Shaping a minibinder against a tetratricopeptide repeat protein

An arginine on one of the target's helices offers a binder two things at once: a charged tip for salt bridges and a long hydrocarbon stem to lean against. It belongs to a tetratricopeptide repeat protein from Rhodospirillales, whose binding site mixes such basic residues with aromatic and aliphatic ones.

The target sequence, possibly a single domain of the protein, is: MERTAMLDEVDEGWLNRRYYGGDLPPEAERFLHLAAASHADAETAQRHLARAAELAPGHQLVDLGHYKFHFYKANLDTALHYGERMLGHAMAAIGLNHTDWRMVGNDHADFAGLEPAPRLFLFALTAVGYLHLRLGRLAEGREALNKVRDLDPKDRFGTTRLLAAADRHEAGRHEAGQDEAGPEDDA

The 64-residue starting binder is: MLREELYRLFLKVKSGEISLEEGFGYYYAFGAADFDDEDSDLVKFFGSLSDEEMDEMIDKALAR

Backbone model:
């Protein structure tokens, strides 16, 4: 009852919903919802994420929950790690084991369609690309985002806008004065 | 549902209760479950932003 009283601050209908059915145990899904509801208390949220991981170790939705938590807390390197794990899950679900995402193409899946695994791949790679940009790794970010753009010609994941923002960011650093080169070419 | 949660978060962004950058972070954080439908509230909400609003949001995020 006391646990239910704490949950009254969060939409109880939302906590009980099964948006991610399939092979995710209901209790693990509940802990993912509890982690989201506890976003202002990092220690509590992390405990709930850990509980979900114990109940469904290596599950893509558990990794997504960890990604969301670290993204929100601006733990960008950790969020990137979980984004890369989501890429791995998506490739495995497409039937590709231990494949470098750079080698993934339209002959492996229908990325324009509605199937969950190809869409998770595009989402995760967009997230990885965006996080590289946030970390100042413009070349790595562009590489990931260009792959998404190649597989997502309708630009449903907004990668064209992210690539343009990367260009503006690089140009702004150059125009803001001392560019990255400084006075010497490091020669 | 997750879609309803995202819609409520985006209403908070629209009202100013949370920042646009925080709302944009939720867009990428809640991801794949909402990308399977062009009519999703998430896609419609971000599709309703002007190009300038989207660019400003992303530029601010990259400047951090």
């Amino acid at each position: 009852m006391e646990r239910t009283a704490m949950l009254d601050e969060v939409d109880e209908g939302w906590l009980n919903r099964r948006y991610y059915g399939g092979d995710l145990p209901p209790e693990a899904e509940r802990f993912l919802h509890l982690a989201a509801a506890s976003h202002a208390d990092a220690e509590t949220a992390q405990r709930h994420l850990a509980r979900a991981a114990e109940l469904a170790p290596g599950h893509q939705l558990v990794d997504l929950g960890h990604y969301k938590f670290h993204f929100y807390k601006a733990n960008l390197d950790t969020a990137l790690h979980y984004g890369e794990r989501m890429l791995g899950h998506a490739m495995a679900a497409i039937g590709l084991n231990h494949t470098d995402w750079r080698m993934v193409g339209n002959d492996h899946a229908d990325f324009a369609g509605l199937e969950p695994a190809p869409r998770l791949f595009l989402f995760a790679l967009t997230a990885v690309g965006y996080l590289h940009l946030r970390l100042g790794r413009l070349a790595e970010g562009r590489e990931a985002l260009n792959k998404v753009r190649d597989l997502d010609p309708k630009d449903r994941f907004g990668t064209t806008r992210l690539l343009a923002a990367a260009d503006r960011h690089e140009a702004g650093r150059h125009e803001a004065g001392q560019d990255e080169a400084g006075p010497e070419d490091d020669a | 549902m997750l879609r309803e949660e995202l819609y409520r978060l985006f209403l908070k962004v629209k009202s100013g209760e949370i920042s646009l950058e925080e709302g944009f972070g939720y867009y990428y954080a809640f991801g794949a479950a909402d990308f399977d439908d062009e009519d999703s509230d998430l896609v419609k909400f971000f599709g309703s932003l002007s190009d300038e609003e989207m660019d400003e949001m992303i530029d601010k995020a990259l400047a951090r």

All structures and all effects on binding described here come from computation, not experiment. Each step mutates the binder and is compared with the running best, initially the starting design.

That arginine is the target's Arg161. At the outset, binder helix 4 meets it with Asp51, Met54, Asp55 and Ile58, while binder helix 2 rests against the target's Lys68, Tyr72, Thr126 and Leu162.

With methionine in place of Phe35 and isoleucine in place of Leu62, is the binder predicted to hold the target more tightly? No, about as tightly, and neither mutation is kept. Phe35, in a loop, only grazes the target's Arg119 and Arg156, whereas Leu62 on helix 4 nestles among the target's Leu133, Arg134, Ala165 and His169. Isoleucine preserves the hydrophobic character there, but the variant cannot be placed reliably on the target, so its contacts are unknown.

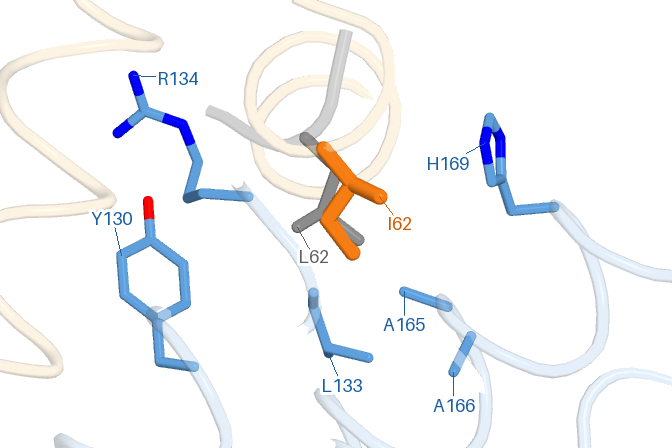
Isoleucine in place of Leu62 near the target's Leu133, Arg134, Ala165 and His169, with the old side chain gray, the new one orange and target residues blue. Only one of the repeated predictions is pictured each time, with dashes for its possible hydrogen bonds; a bond that most other predictions lack is treated as absent in the text.

Is leucine in place of both Ala29 and Ala32 a predicted gain, loss or wash? A wash, so both alanines stay. On helix 2, Leu29 reaches the target's Phe71, Thr126, Ala127 and Tyr130, where alanine only brushed nearby residues. In the following loop, Leu32 just reaches the target's Arg156. The binder shifts, gaining contact with the target's His39 and Tyr72 but losing its hold on Arg17 and Tyr19, so gains and losses may cancel.

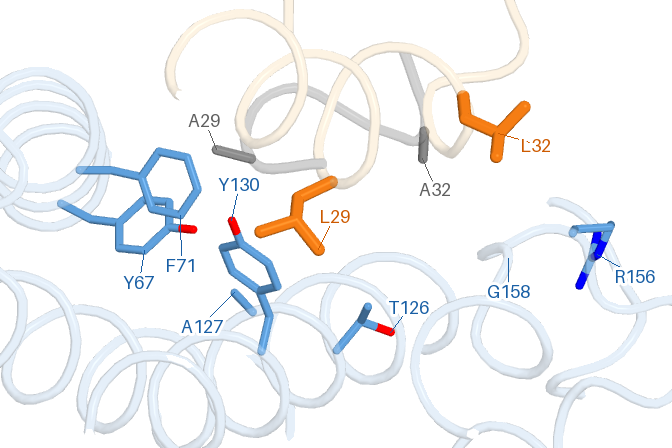
Leucine in place of Ala29 and Ala32, with the target's Phe71, Thr126, Ala127, Tyr130 and Arg156.

Does lysine in place of Glu38 push the predicted affinity up or down? Neither direction, it seems, and the running best stands. Neither side chain makes lasting contact with the target from this loop position, which probably explains why reversing the charge matters so little.

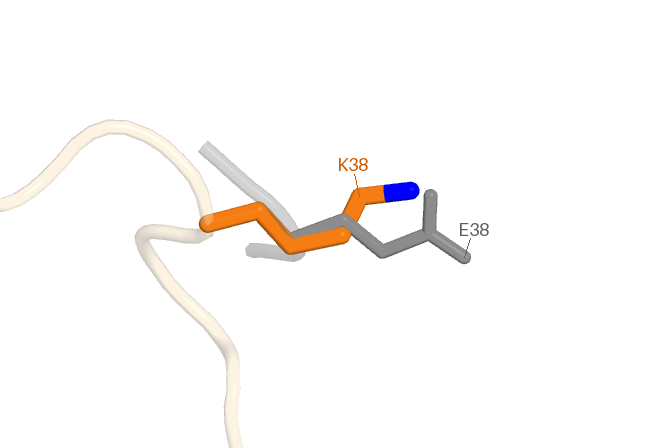
Lysine in place of Glu38, with no target residue close enough to draw.

With methionine in place of Glu22 and lysine in place of Asp55, does the binder retain less predicted affinity? Yes, it retains less, and both are dropped. Glu22 on helix 2 hardly meets the target's Tyr72, but Asp55 on helix 4 forms salt bridges with the target's Arg161 and Arg168. A positive charge between those arginines is the likelier culprit, although the mutations come together and the variant has no dependable pose.

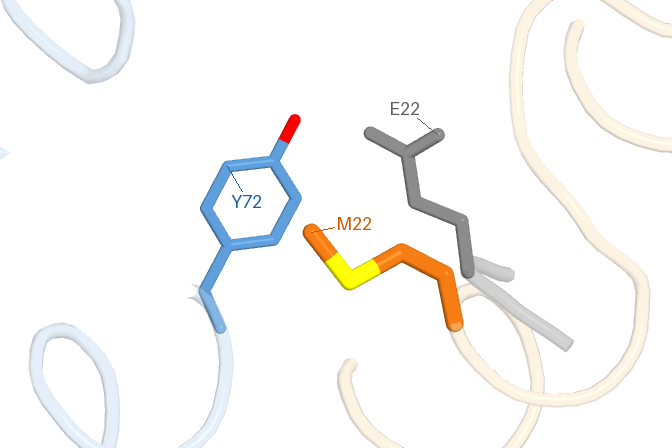
Methionine in place of Glu22 near the target's Tyr72, overlaid on the earlier design's pose.

Do methionine in place of Lys12 and lysine in place of Met54 make for tighter modelled binding? Yes, tighter, and this becomes the running best. On helix 1, Met12 lightly touches the target's His39, where lysine had no regular partner. On helix 4, Lys54 lies against the target's Arg161 as methionine did, but brings a like charge close to it. Binder Glu4 also loses its salt bridge to the target's Arg17, and binder Tyr28 leaves the target's Thr126. These contacts do not readily explain the gain.

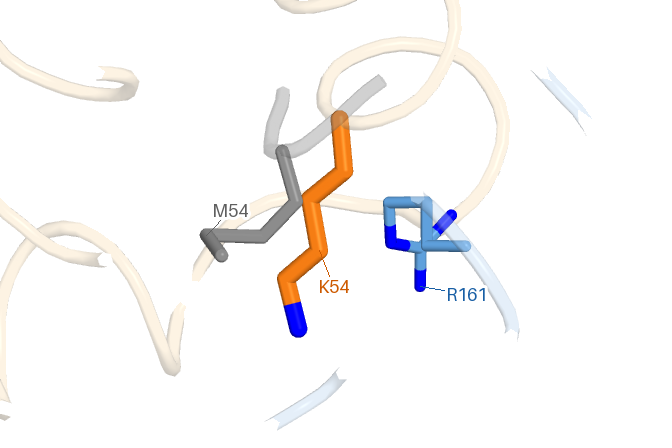
Lysine in place of Met54 beside the target's Arg161.

What is computed for proline in place of Ala33: gain, loss or wash? A wash, and it is not adopted here. The backbone of Ala33, in the loop after helix 2, hydrogen-bonds to the target's Arg119. With proline the binder shifts, and the ring rests on the target's Phe157 instead. A polar contact seems to be traded for a nonpolar one of similar worth.

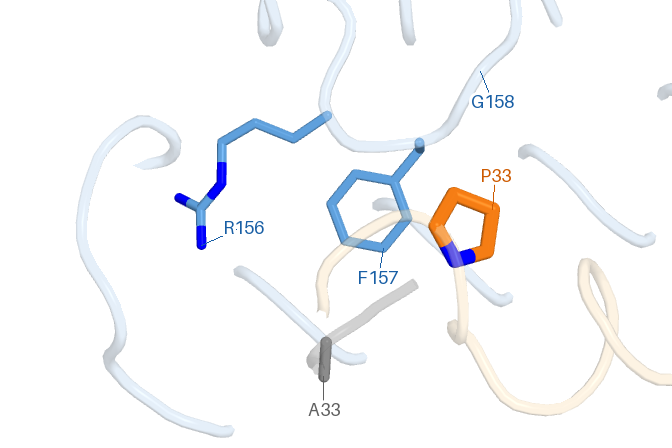
Proline in place of Ala33, with the target's Arg156, Phe157 and Gly158.

Which way does asparagine in place of Leu62 move the expected affinity? Down, by a large margin, so leucine stays. Leucine covers the target's Leu133 and Ala165 and lies against Arg134 and His169, while the asparagine variant finds no convincing pose. A polar amide probably suits this largely nonpolar patch poorly. That reading fits the earlier variant containing isoleucine, which stayed hydrophobic and roughly held its ground.

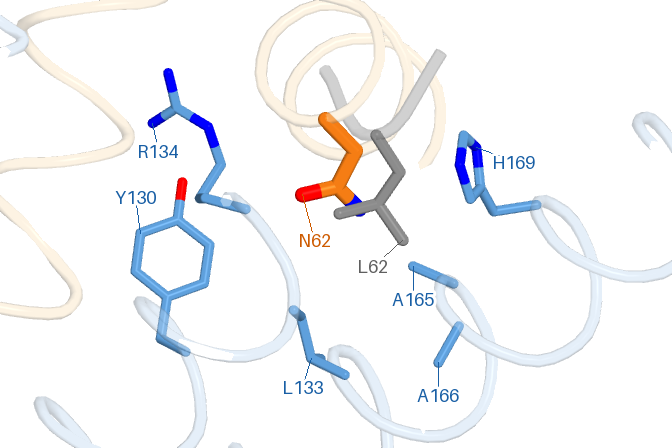
Asparagine in place of Leu62, among the target's Leu133, Arg134, Ala165 and His169.

With methionine in place of Tyr26 and leucine in place of Ile58, does the binder keep less of its predicted affinity? No, it holds more, and both mutations carry forward. Met26 on helix 2 still lies against the target's Phe71 and Tyr72, though without tyrosine's hydrogen bond to the Tyr72 backbone. Leu58 on helix 4 keeps isoleucine's partners, the target's Arg161, Leu162 and Ala165. Elsewhere, binder Phe30 reaches the target's Phe71, and binder Asp34 pairs backbone to backbone with the target's Arg156, while binder Ala33 loses its hydrogen bond. A snugger overall fit is plausible, but neither mutation can take sole credit.

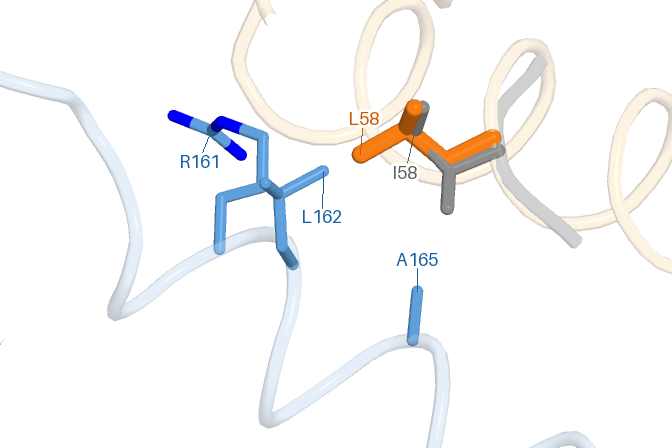
Leucine in place of Ile58, with the target's Arg161, Leu162 and Ala165.

Is binding predicted to tighten with lysine in place of Leu9 and valine in place of Ile18? No, it is far weaker, and the pair is discarded. Leu9 on helix 1 skims the target's Tyr72, and lysine makes no lasting contact. Val18, in a loop, still meets that tyrosine as isoleucine did. The binder shifts, costing its Glu5 a salt bridge to the target's Lys68 and its Phe30 the contact with the target's Phe71. These hydrophobic residues may help hold the neighbouring ones in position.

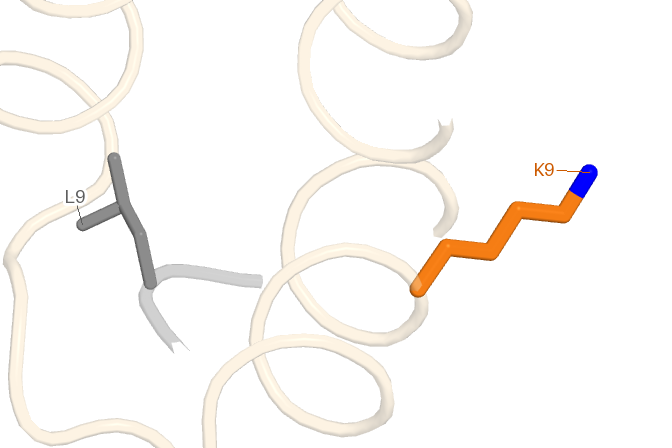
Lysine in place of Leu9, with no target residue near enough to show.

Take glutamine in place of Arg8, methionine in place of Glu22 and glutamate in place of Phe30: a computed gain, loss or wash? A large loss, and none is retained. Position 8 on helix 1 has no steady partner either way, and Met22 picks up the target's Ala74. Phe30 on helix 2 sits among the target's Tyr67, Lys68, Phe71 and Tyr72, whereas glutamate only brushes the target's Lys68 and Phe123. The binder moves, and its Ala29 and Asp34 lose backbone hydrogen bonds. Putting a charge into an aromatic cluster is the probable cause, though it is not tested alone.

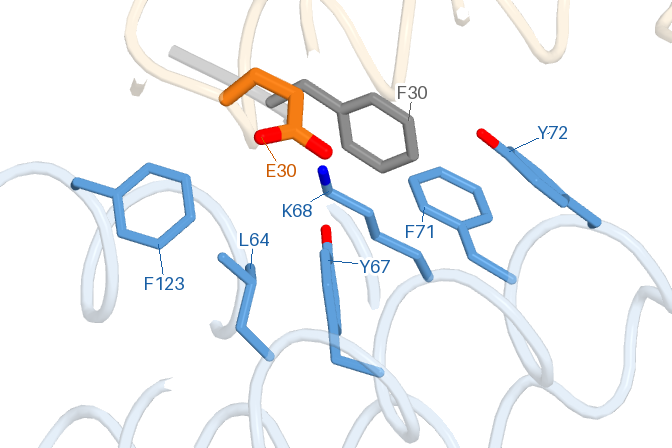
Glutamate in place of Phe30, with the target's Tyr67, Lys68, Phe71, Tyr72 and Phe123.

Does leucine in place of Ala32, this time by itself, raise or lower the modelled affinity? Neither, apparently, so alanine remains. Neither residue engages the target steadily from this loop, and the added bulk seems to have nothing to cover. Small changes elsewhere, such as binder Ala29 meeting the target's Tyr130, bring no net benefit.

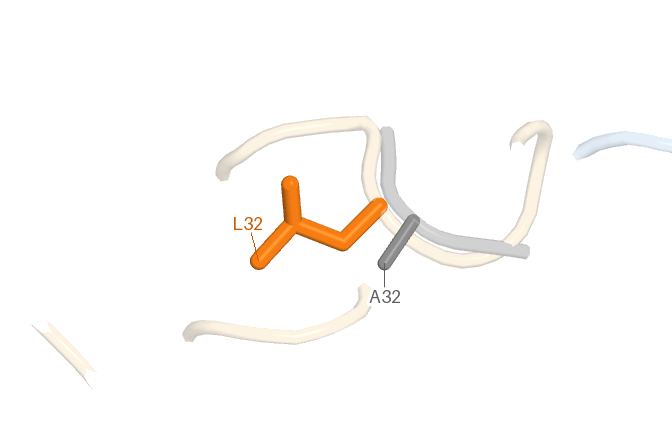
Leucine in place of Ala32, with no target residue in drawing range.

Does aspartate in place of Tyr7 leave the binder with less predicted affinity? No, with more, and the mutation joins the running best. Neither residue makes sustained contact with the target from this spot on helix 1, so the contacts do not explain the result. Aspartate near the start of a helix can favour helix formation, and negative charge may suit a basic site, but both ideas are conjecture.

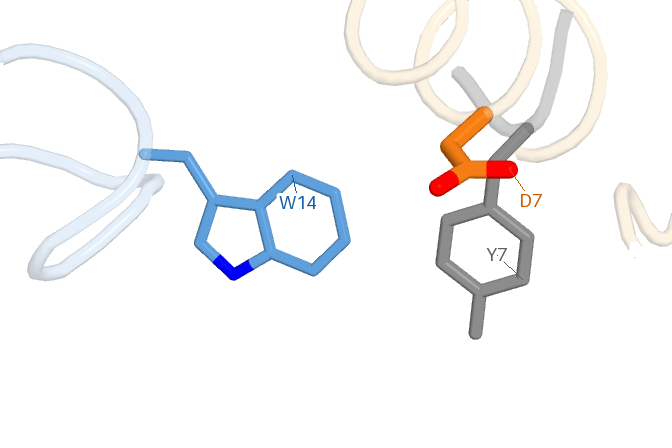
Aspartate in place of Tyr7, with the target's Trp14.

With aspartate in place of Leu2 and leucine in place of Lys54, is the binder expected to grip more tightly? No, much less tightly, and both are set aside. Leu2, near the chain's start, rests on the target's Tyr20, and Lys54 lies along the target's Arg161. The variant yields no trustworthy pose. Aspartate may be a poor partner for the tyrosine ring, or branched leucine may fit the arginine less well than flexible lysine or methionine; this step cannot separate the two.

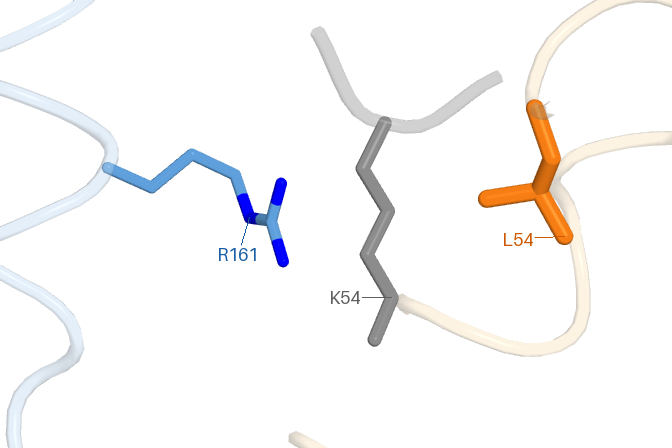
Leucine in place of Lys54 beside the target's Arg161, overlaid on the earlier design's pose.

Do histidine in place of Met12 and isoleucine in place of Gly25 add up to a predicted gain, loss or wash? A large loss, leaving the running best unchanged. Met12 by now lies against the target's His39 and Tyr72, and histidine keeps both. On helix 2, Ile25 presses on the target's Phe71 and Tyr130, where glycine scarcely reached Tyr130. The binder shifts, its Ala29 losing a backbone hydrogen bond to the target's Tyr67 and its Tyr28 leaving the target's Leu162. Added bulk may lever the helix out of place, though histidine could contribute.

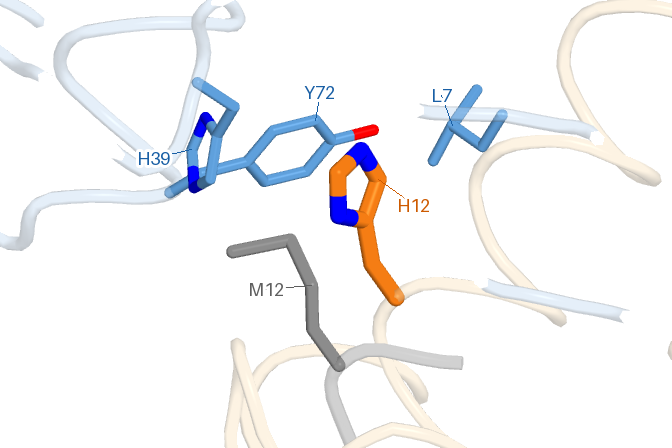
Histidine in place of Met12, with the target's Leu7, His39 and Tyr72.

Does isoleucine in place of Leu2 send the computed affinity up or down? Neither way, it appears, and leucine is kept. The side chain swaps the target's Tyr20 for its neighbour Tyr19, so one hydrophobic contact with a ring seems to stand in for another.

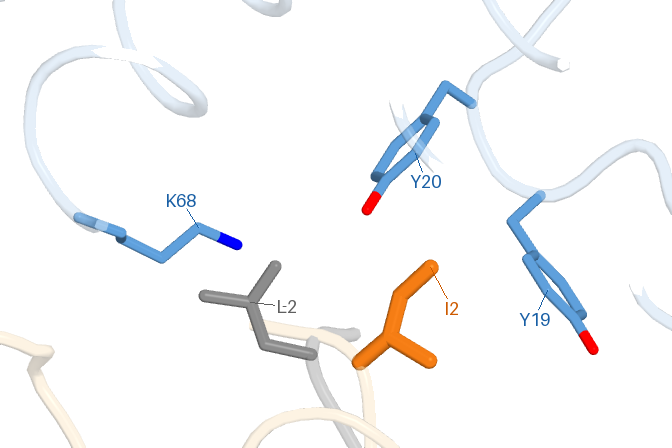
Isoleucine in place of Leu2, with the target's Tyr19, Tyr20 and Lys68.

Is any predicted affinity given up with leucine in place of Ala29 alone? Yes, the variant retains less, so alanine stays. Ala29 touches the target's Phe71 and hydrogen-bonds through its backbone to the target's Tyr67. Leucine reaches the target's Tyr67, Thr126, Ala127 and Tyr130, but that bond goes, the binder shifts, and its Phe30 leaves the target's Phe71 and Tyr72. Leucine here also came with a shift in the earlier, neutral pairing; the cost may be higher now that helix 2 has closer contacts to lose.

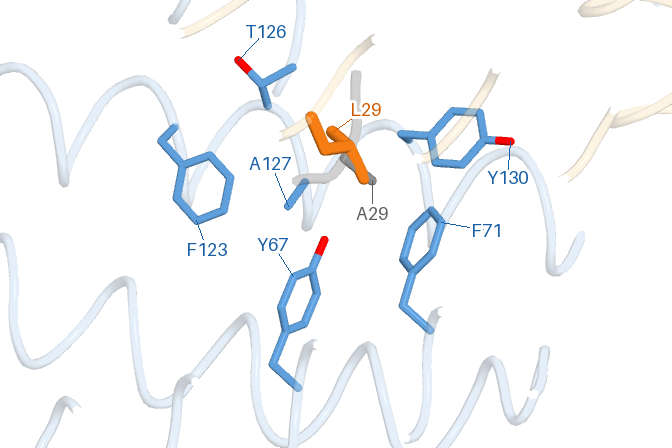
Leucine in place of Ala29, with the target's Tyr67, Phe71, Thr126, Ala127 and Tyr130.

With proline in place of Ala33, serine in place of Val43 and leucine in place of Met57, is modelled binding tighter? Yes, tighter, and all three are kept. Pro33 settles on the target's Phe157, where alanine only grazed the target's Arg156 and Phe157. Position 43 on helix 3 and position 57 on helix 4 have no steady target contact before or after. Proline alone was neutral earlier, so the gain may reflect its changed surroundings or indirect effects of the other two.

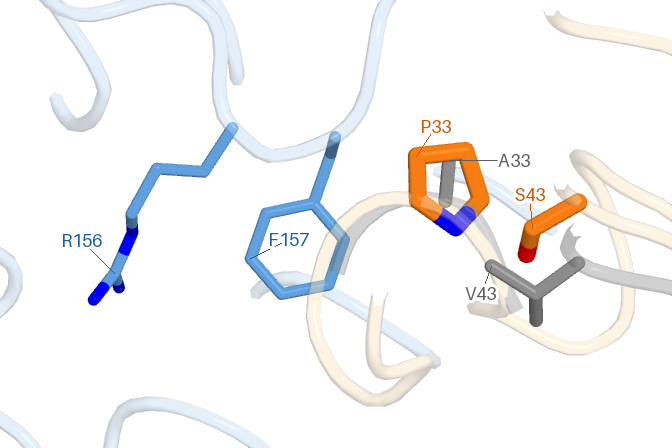
Proline in place of Ala33 and serine in place of Val43, with the target's Arg156 and Phe157.

This design is the best overall, with a confidently modelled interface and predicted binding far better than the start. It carries Asp7, Met12, Met26, Pro33, Ser43, Lys54, Leu57 and Leu58.

Its sequence is: MLREELDRLFLMVKSGEISLEEGFGMYYAFGAPDFDDEDSDLSKFFGSLSDEEKDELLDKALAR

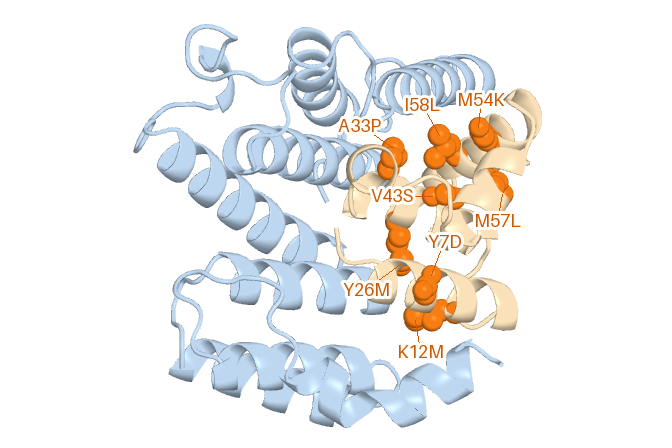
The final complex, with the target pale blue, the binder pale orange and side chains that differ from the start as orange spheres.

The predictions favour hydrophobic cover for two patches. Binder Phe30 and Met26, helped by Met12 and Ile18, meet the target's aromatic cluster around Phe71 and Tyr72. Binder Leu58 and Leu62 cover the target's Leu162, Ala165 and Leu133, and Leu62 has the clearest single-mutation support.

Around these patches, the models favour acidic side chains facing basic ones: binder Asp51, Asp55 and Asp59 for the target's Arg161 and Arg168, binder Asp34 for the target's Arg119 and Arg156, and binder Glu4 and Glu5 for the target's Arg17 and Lys68. Binder Lys54 shows that a nearby like charge can be tolerated.

The predictions argue against a polar residue at binder position 62 and extra bulk at 29. Less certainly, since these mutations came with others, they argue against charge at 2, 9 or 30, bulk at 25 and positive charge at 55. Extra contacts appear to be worth little when they push helix 2 out of its seat.